A tyrosine is the only aromatic residue at this site on a bacterial DUF2007 domain-containing protein. It shares a mostly helical surface with aliphatic side chains and several glutamates, bordered by a loop.

Target sequence: MNEETNEETVELIAVQGEVEASVIKGLLGSAGIMAIMKSDVVQGVTPITVDGLGVVKVFVKQGDLERARELIEEYRRGE

The starting design is a 93-residue minibinder that meets the target with helices 1 and 3.

Starting sequence: NSVKEDIRTAYKMLRLVKKLQKLQKKNEVEKITEKDIEKVKEFAEFLFEKGQIYIIEALLRKMKRMYKQSGGKHKLILEAIKALEKLLKKAAQ

Here is the predicted structure of the unmutated complex.
């Protein structure tokens, strides 16, 4: 079975800009959780390319969601 | 443990990035301090050690956008850009 091809991904968090999203993806990856970054784009305009301040959503497999939430819990509480 | 320290480091980096975003939104890039730039360099070296090259690339793009916003005037941002480019050249060898 190829679990990295699981099509059941769910949104974990939405953040501002690609650097935040990339750091979160890297954090999840170091814990063995695969994550996908998706921009919340309108056709013809990509928020990531506009001053780098657009929303980027991070998705994980549904089975990883609770583990992923625990990993970022301290960051969310510190907001 | 090593994972705990990586998590703590990631949170420090996210806090720095949020500060930089606020300054960018307010058009106050001149308030970026020498200490902020040292943190950018430290995070970049940490990321290089961890093989997280794509994050360094994203950070470089952010620094370039902020440098443009400053009108090409802020030496501290340029210093960070040069440090990040040096690490990326090293990674490409």
């Amino acid at each position: 079975m190829n679990e990295e091809t699981n099509e059941e991904t769910v949104e974990l968090i939405a953040v501002q800009g690609e650097v935040e999203a990339s750091v979160i993806k890297g954090l999840l990856g170091s814990a063995g959780i695969m994550a996908i970054m998706k921009s919340d784009v309108v056709q013809g305009v990509t928020p990531i390319t506009v001053d780098g301040l657009g929303v980027v959503k991070v998705f994980v497999k549904q089975g990883d969601l609770e583990r992923a939430r625990e990993l970022i819990e301290e960051y969310r509480r510190g907001e | 443990n090593s994972v705990k320290e990586d998590i703590r480091t990631a949170y420090k980096m996210l806090r720095l990035v949020k500060k930089l975003q606020k300054l960018q939104k307010k058009n106050e890039v001149e308030k970026i301090t020498e200490k902020d730039i040292e943190k950018v360099k430290e995070f970049a070296e940490f990321l290089f050690e961890k093989g997280q090259i794509y994050i360094i690339e994203a950070l470089l793009r952010k620094m370039k956008r902020m440098y443009k916003q400053s009108g090409g005037k802020h030496k501290l941002i340029l210093e960070a850009i040069k440090a990040l480019e040096k690490l990326l050249k090293k990674a490409a060898q």

All structures and binding effects here are computed predictions, not experimental findings. Each trial adds mutations to the best binder so far, called the template.

## Trial 1: E42K/K62Q

Binder E42, in helix 2, has no stable target contact, while K62, in helix 3, rests on target V19. Compared with the starting design, the binder carrying E42K/K62Q shows a predicted gain in affinity and becomes the template. Q62 stays on V19, K42 makes no contact, and binder R65 adds a hydrogen bond to the backbone of target V50. That bond may help, but neither mutation is tested alone.

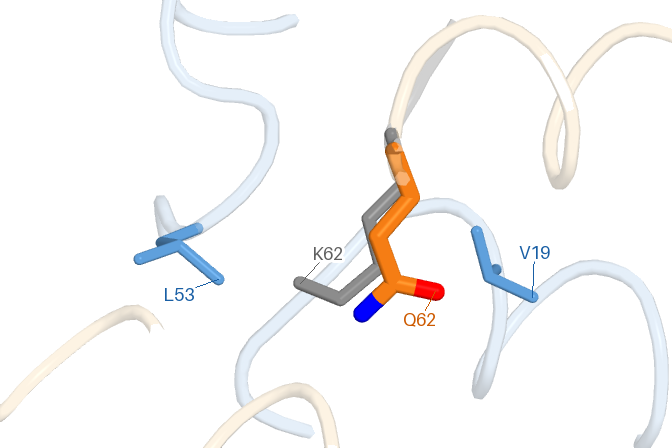
K62Q, with the old side chain gray, the new one orange, and target V19 and L53 blue. Each close-up shows one of several predicted models, with close polar atoms joined by dashes; the description keeps to bonds found in a majority of the models.

## Trial 2: L14F/R65D

Binder L14, in helix 1, sits among target E20, V23, I24 and Y75; R65, in helix 3, pairs with target E18 and touches the loop at V50 and D51. Engineered into the template, L14F/R65D is predicted to loosen binding greatly. No reliable pose emerges, so crowding by phenylalanine and repulsion of aspartate by E18 are only plausible causes.

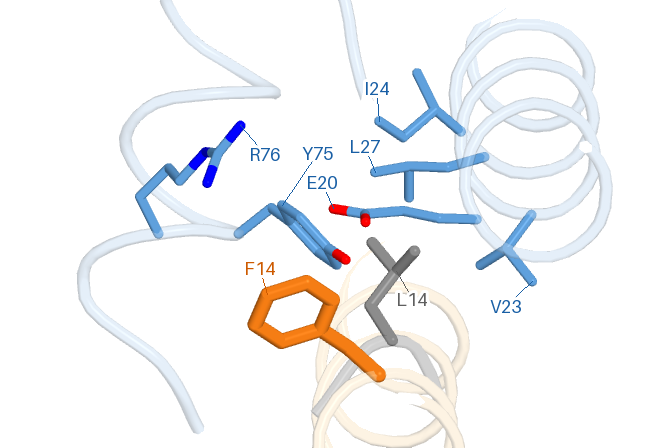
L14F beside target E20, V23, I24 and Y75.

## Trial 3: T9R/A10T/T33S/M66L

Of these binder residues, only A10, in helix 1, touches the target, at L27. The substitutions enhance predicted affinity, and all four are carried forward. T10 keeps L27, binder K18 gains a salt bridge to target E20, and a bond from binder Q62 to the target D51 backbone replaces that from R65 to V50. The benefit may come indirectly, through a shift in seating.

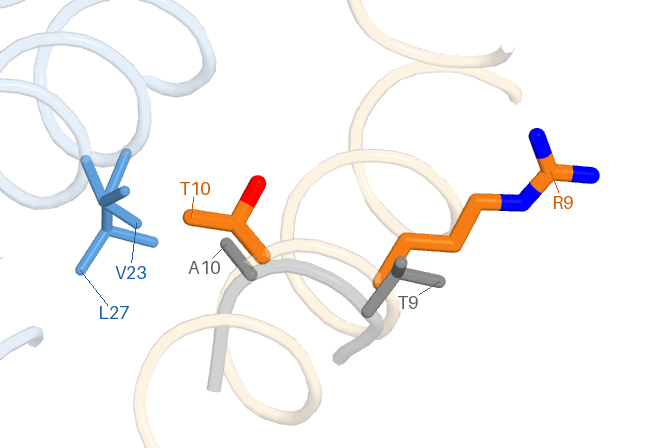
A10T/T9R with target V23 and L27.

## Trial 4: Q24M/K25Q/A58V/R61E

In binder helix 1, Q24 and K25 lie against target L53 and hydrogen-bond to D51 and Q16, respectively. In helix 3, A58 touches target E18 and V19, and R61 pairs with E18. Relative to the template, this variant shows a large predicted loss of affinity. V58 keeps its neighbours, but M24 and Q25 only graze the target and E61 disengages. Lost polar bonds and an acid placed near E18 probably contribute.

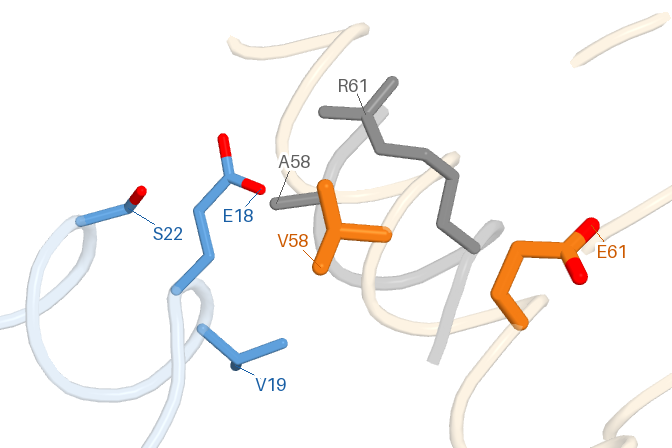
A58V/R61E with target E18, V19 and S22.

## Trial 5: Y11F/R65F

Binder Y11, in helix 1, touches target L27 and Y75 and hydrogen-bonds to the L71 backbone; R65 pairs with target E18. Introduced into the template, Y11F/R65F loosens modelled binding. F11 retains L27 and Y75, and F65 lies on target V50 and D51. Neither ring can supply the original polar bond, which may explain the loss.

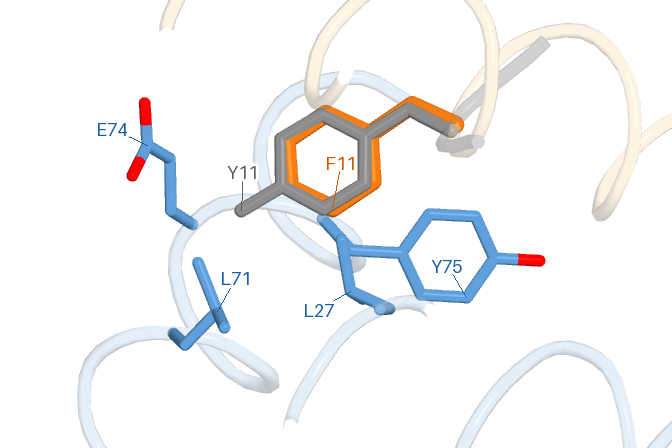
Y11F beside target L27, L71 and Y75.

## Trial 6: I7Y/A58Q

Binder I7, early in helix 1, rests on target L27, and A58 on target E18 and V19. The I7Y/A58Q substitutions sharply reduce predicted affinity. Y7 additionally reaches target L71, but Q58 hardly makes contact, and binder K18 loses its salt bridge. The larger side chains may push the helices out of position.

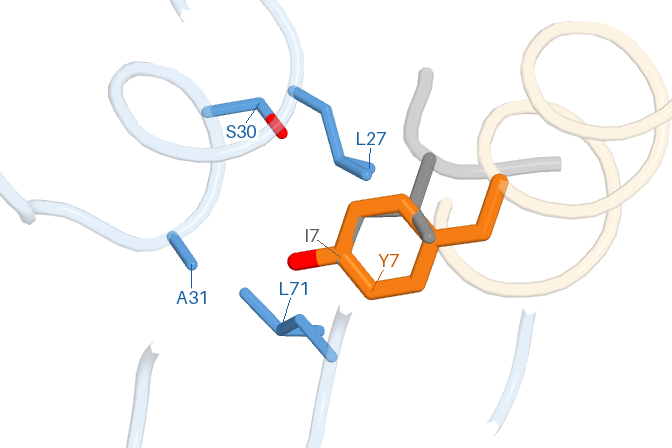
I7Y beside target L27, S30 and L71.

## Trial 7: Y54F/Q62L

In binder helix 3, Y54 lies on target S22 and K25, while Q62 touches target V19 and G52 and bonds to the D51 backbone. Against the template, the binder carrying Y54F/Q62L shows a predicted loss of affinity. F54 keeps both partners, but L62 keeps only V19. Leucine's side chain cannot hydrogen-bond to the loop, a likely cost despite new bonds elsewhere.

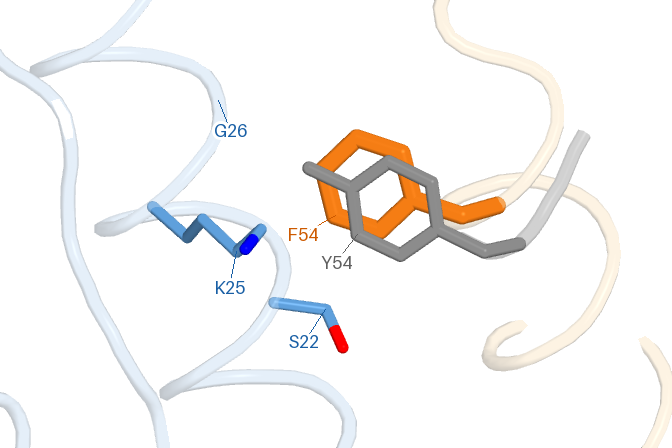
Y54F beside target S22, K25 and G26.

## Trial 8: Y11F/L14K/Q21M/R61N

Binder Y11 and L14 cover the hydrophobic patch around target Y75, Q21 hydrogen-bonds to target Q16 and E20, and R61 pairs with target E18. Built into the template, these mutations are expected to loosen binding greatly. The complex cannot be placed with confidence. Burying lysine where leucine sat is a reasonable suspect, although three polar partners change too.

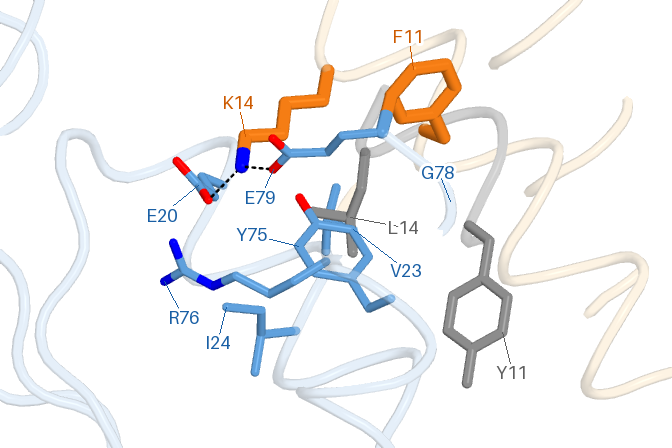
L14K/Y11F with target E20, V23, I24 and Y75.

## Trial 9: R15Y/K18A/Q24R/R65N

Binder R15, in helix 1, brushes the target's C-terminal end. K18 and R65 pair with target E20 and E18, respectively, and Q24 bonds to the target D51 backbone. The substitutions greatly reduce computed affinity. R24 touches target L53 without the D51 bond, and the other three lack stable contacts. Removing salt bridges from both helices probably matters on this acidic surface.

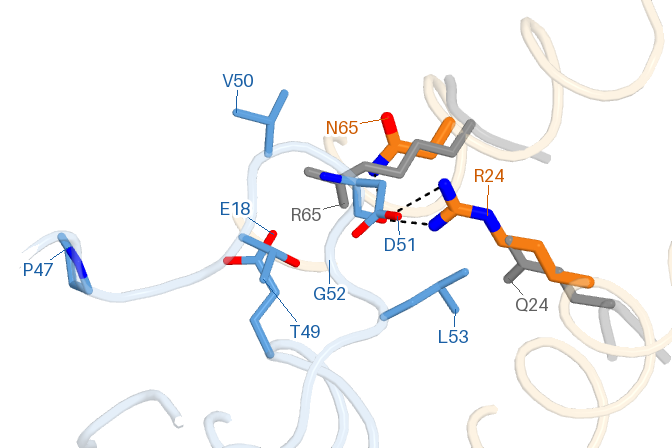
R65N/Q24R with target E18, V50, D51 and L53.

## Trial 10: I7T/T10M/K18R/Q62M

Binder I7 and T10 share target L27, K18 pairs with target E20, and Q62 bonds to the target loop. Compared with the template, this variant loses predicted affinity. T7 keeps L27, M10 spreads onto target V23 and G26, R18 switches to target E79, and M62 retains only target V19. The added packing apparently fails to offset the disrupted polar contacts.

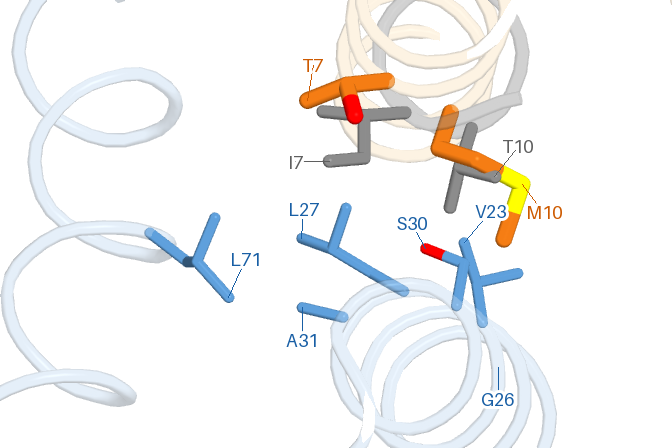
T10M/I7T with target V23, G26 and L27.

## Trial 11: V3P/K12A

In binder helix 1, V3 grazes target S30 and K12 has no lasting contact. Engineered into the template, V3P/K12A roughly preserves predicted binding and is not adopted. Neither new residue engages the target, and proline is probably tolerated because it sits at the start of the helix.

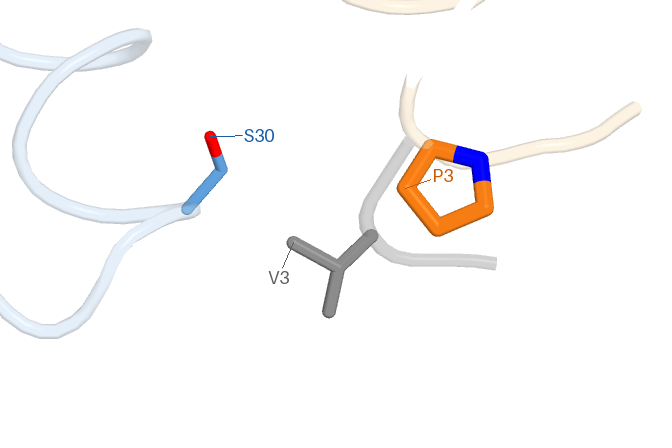
V3P with target S30.

## Trial 12: K25V/Q62E

Binder K25 bonds to target Q16 and touches L53, while Q62 bonds to the target D51 backbone. The K25V/Q62E substitutions reduce predicted affinity. V25 loses contact, and E62 keeps only target V19. Glutamate matches glutamine in size but lacks its hydrogen-bond donor and may be repelled by D51; the lost Q16 bond could matter as much.

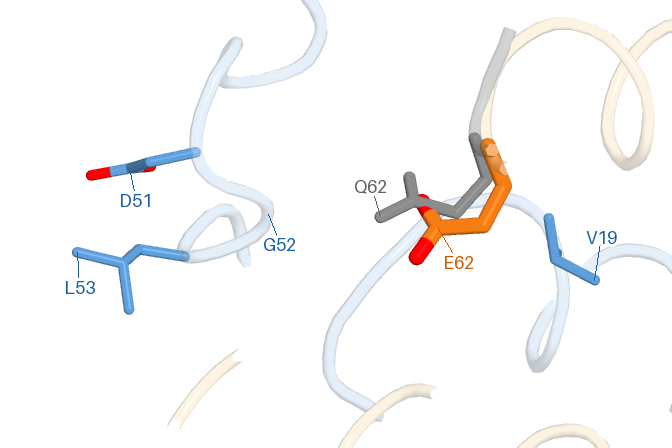
Q62E beside target V19, D51 and G52.

## Trial 13: N1S/L47A

Neither binder N1, at the terminus, nor L47, in helix 2, holds a target contact. Relative to the template, the binder carrying N1S/L47A gains predicted affinity and takes its place. The new residues also stay off the target, but binder R15, F43 and L59 now pack against target E79, V23 and V19, respectively. The helices may settle differently, though the contacts offer no direct explanation.

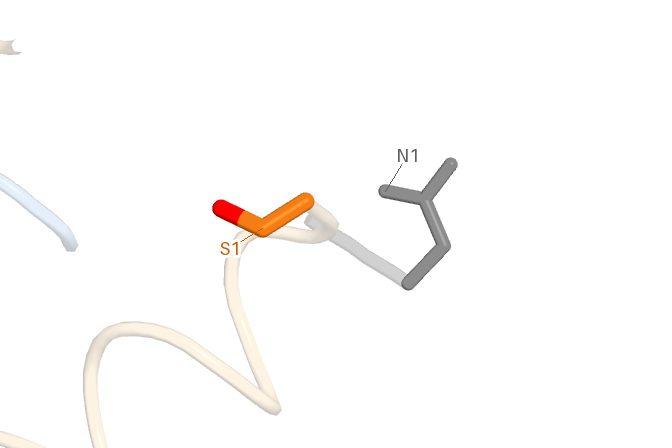
N1S, with the old binder laid onto the new pose and no target residue close enough to draw.

## Trial 14: V3P/K4E

Binder V3 skims target S30, and neighbouring K4 has no stable partner. Added to the template, V3P/K4E leaves modelled binding about the same and is not kept. P3 still skims S30 and E4 makes no contact, suggesting that this tip of helix 1 contributes little.

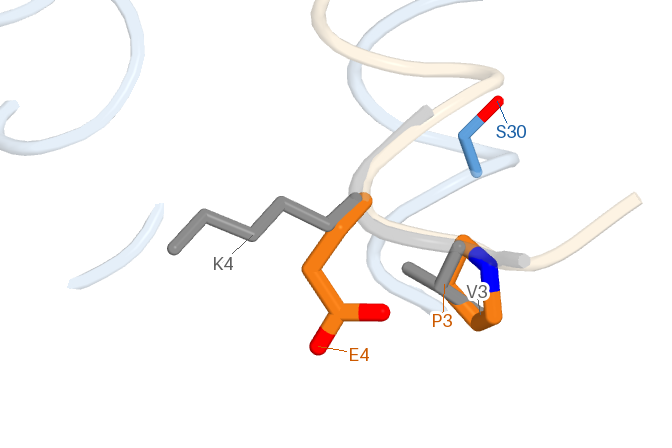
V3P/K4E with target S30.

## Trial 15: K25N/A58K

Binder K25 contacts target Q16 and L53, and A58 sits against target E18 and V19. The K25N/A58K substitutions lower predicted affinity. K58 adds a salt bridge to E18, but N25 loses the Q16 bond, and binder K18 and Q21 lose their polar bonds. One new charge pair seems insufficient to replace that network.

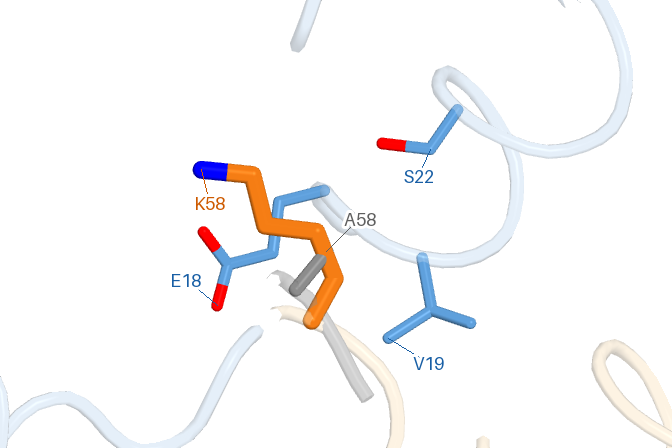
A58K beside target E18, V19 and S22.

## Trial 16: V3P/T10A/Y54F/Q62L

Binder V3 grazes target S30, T10 touches target V23 and L27, and Y54 and Q62 bond to the target backbone at G26 and D51, respectively. Against the template, this variant shows a predicted loss of affinity. P3 makes no contact, A10 keeps only L27, and both backbone bonds disappear. As in trial 7, removing the hydrogen-bond donors is a likely cause.

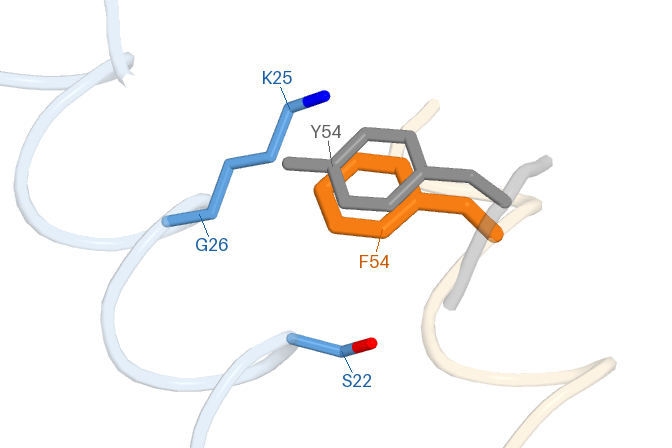
Y54F with target S22, K25 and G26.

## Trial 17: D6N/A58K

Binder D6, in helix 1, lightly touches target S30, and A58 faces target E18 and V19. Engineered into the template, D6N/A58K loosens predicted binding. N6 remains marginal, and K58 again adds a salt bridge to E18. The contacts do not explain the loss, though limited room at position 58 would fit every replacement tried there.

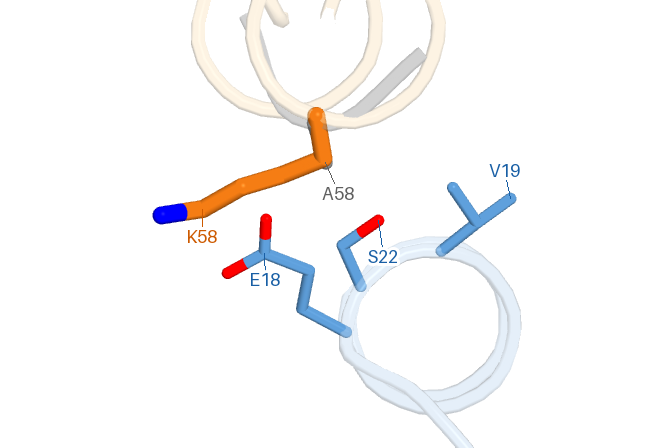
A58K with target E18, V19 and S22.

## Trial 18: L14P/R15K/Q21E/F43M

Binder L14 touches target V23, I24 and Y75, R15 pairs with target E79, Q21 bonds to target Q16 and E20, and F43 reaches V23 from helix 2. The substitutions greatly reduce predicted affinity. P14 loses V23 and I24, K15 loses the salt bridge, E21 brings a like charge near E20, and M43 scarcely reaches V23. A mid-helix proline and charge repulsion are both likely contributors.

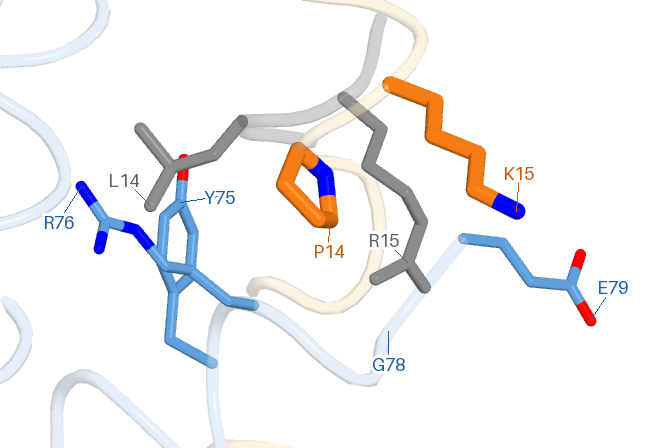
L14P/R15K with target Y75 and E79, the old binder laid onto the new pose.

## The resulting design

The best design comes from trial 13 and carries N1S/T9R/A10T/T33S/E42K/L47A/K62Q/M66L. Its predicted binding is far better than that of the starting design, although only positions 10 and 62 among these contact the target.

Final sequence: SSVKEDIRRTYKMLRLVKKLQKLQKKNEVEKISEKDIEKVKKFAEFAFEKGQIYIIEALLRQMKRLYKQSGGKHKLILEAIKALEKLLKKAAQ

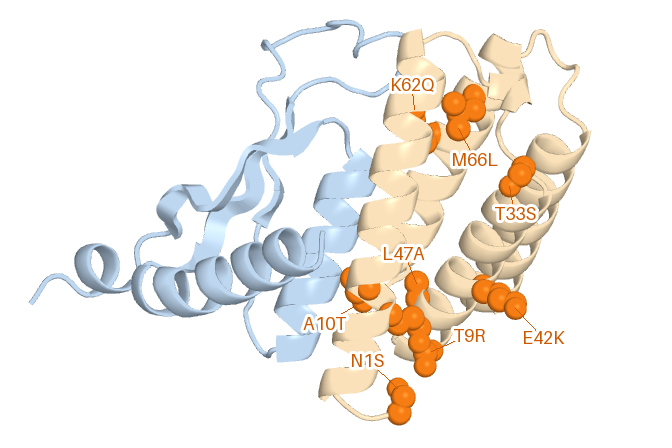
The final complex, with the target pale blue, the binder pale orange and side chains that differ from the start as orange spheres.

## What this target wants

Every trial combines mutations, so preferences at single positions are inferences. The predictions favor a hydrophobic centre over target V19, V23, I24, L27 and Y75, built from binder I7, T10, Y11, M13, L14 and V17 and supported by F43, I55 and L59. Leucine suits position 14 and a small residue suits 58, while tyrosines at 11 and 54 offer both packing and bonds to the target backbone.

Around this centre, they favor positive charges and hydrogen-bond donors. Binder R15 pairs with target E79, K18 with target E20, and R61 and R65 with target E18. Binder Q21 and K25 hold target Q16, and binder Q24 and Q62 hold the backbone of target D51.

The predictions argue against an aromatic, charged or proline residue at binder position 14, added bulk at 58, acids at 21, 61, 62 or 65, and trading polar bonds for extra hydrophobic contact. They tolerate changes at the start of helix 1, and the improved designs keep the hydrophobic centre and salt bridges while varying mostly residues outside the interface.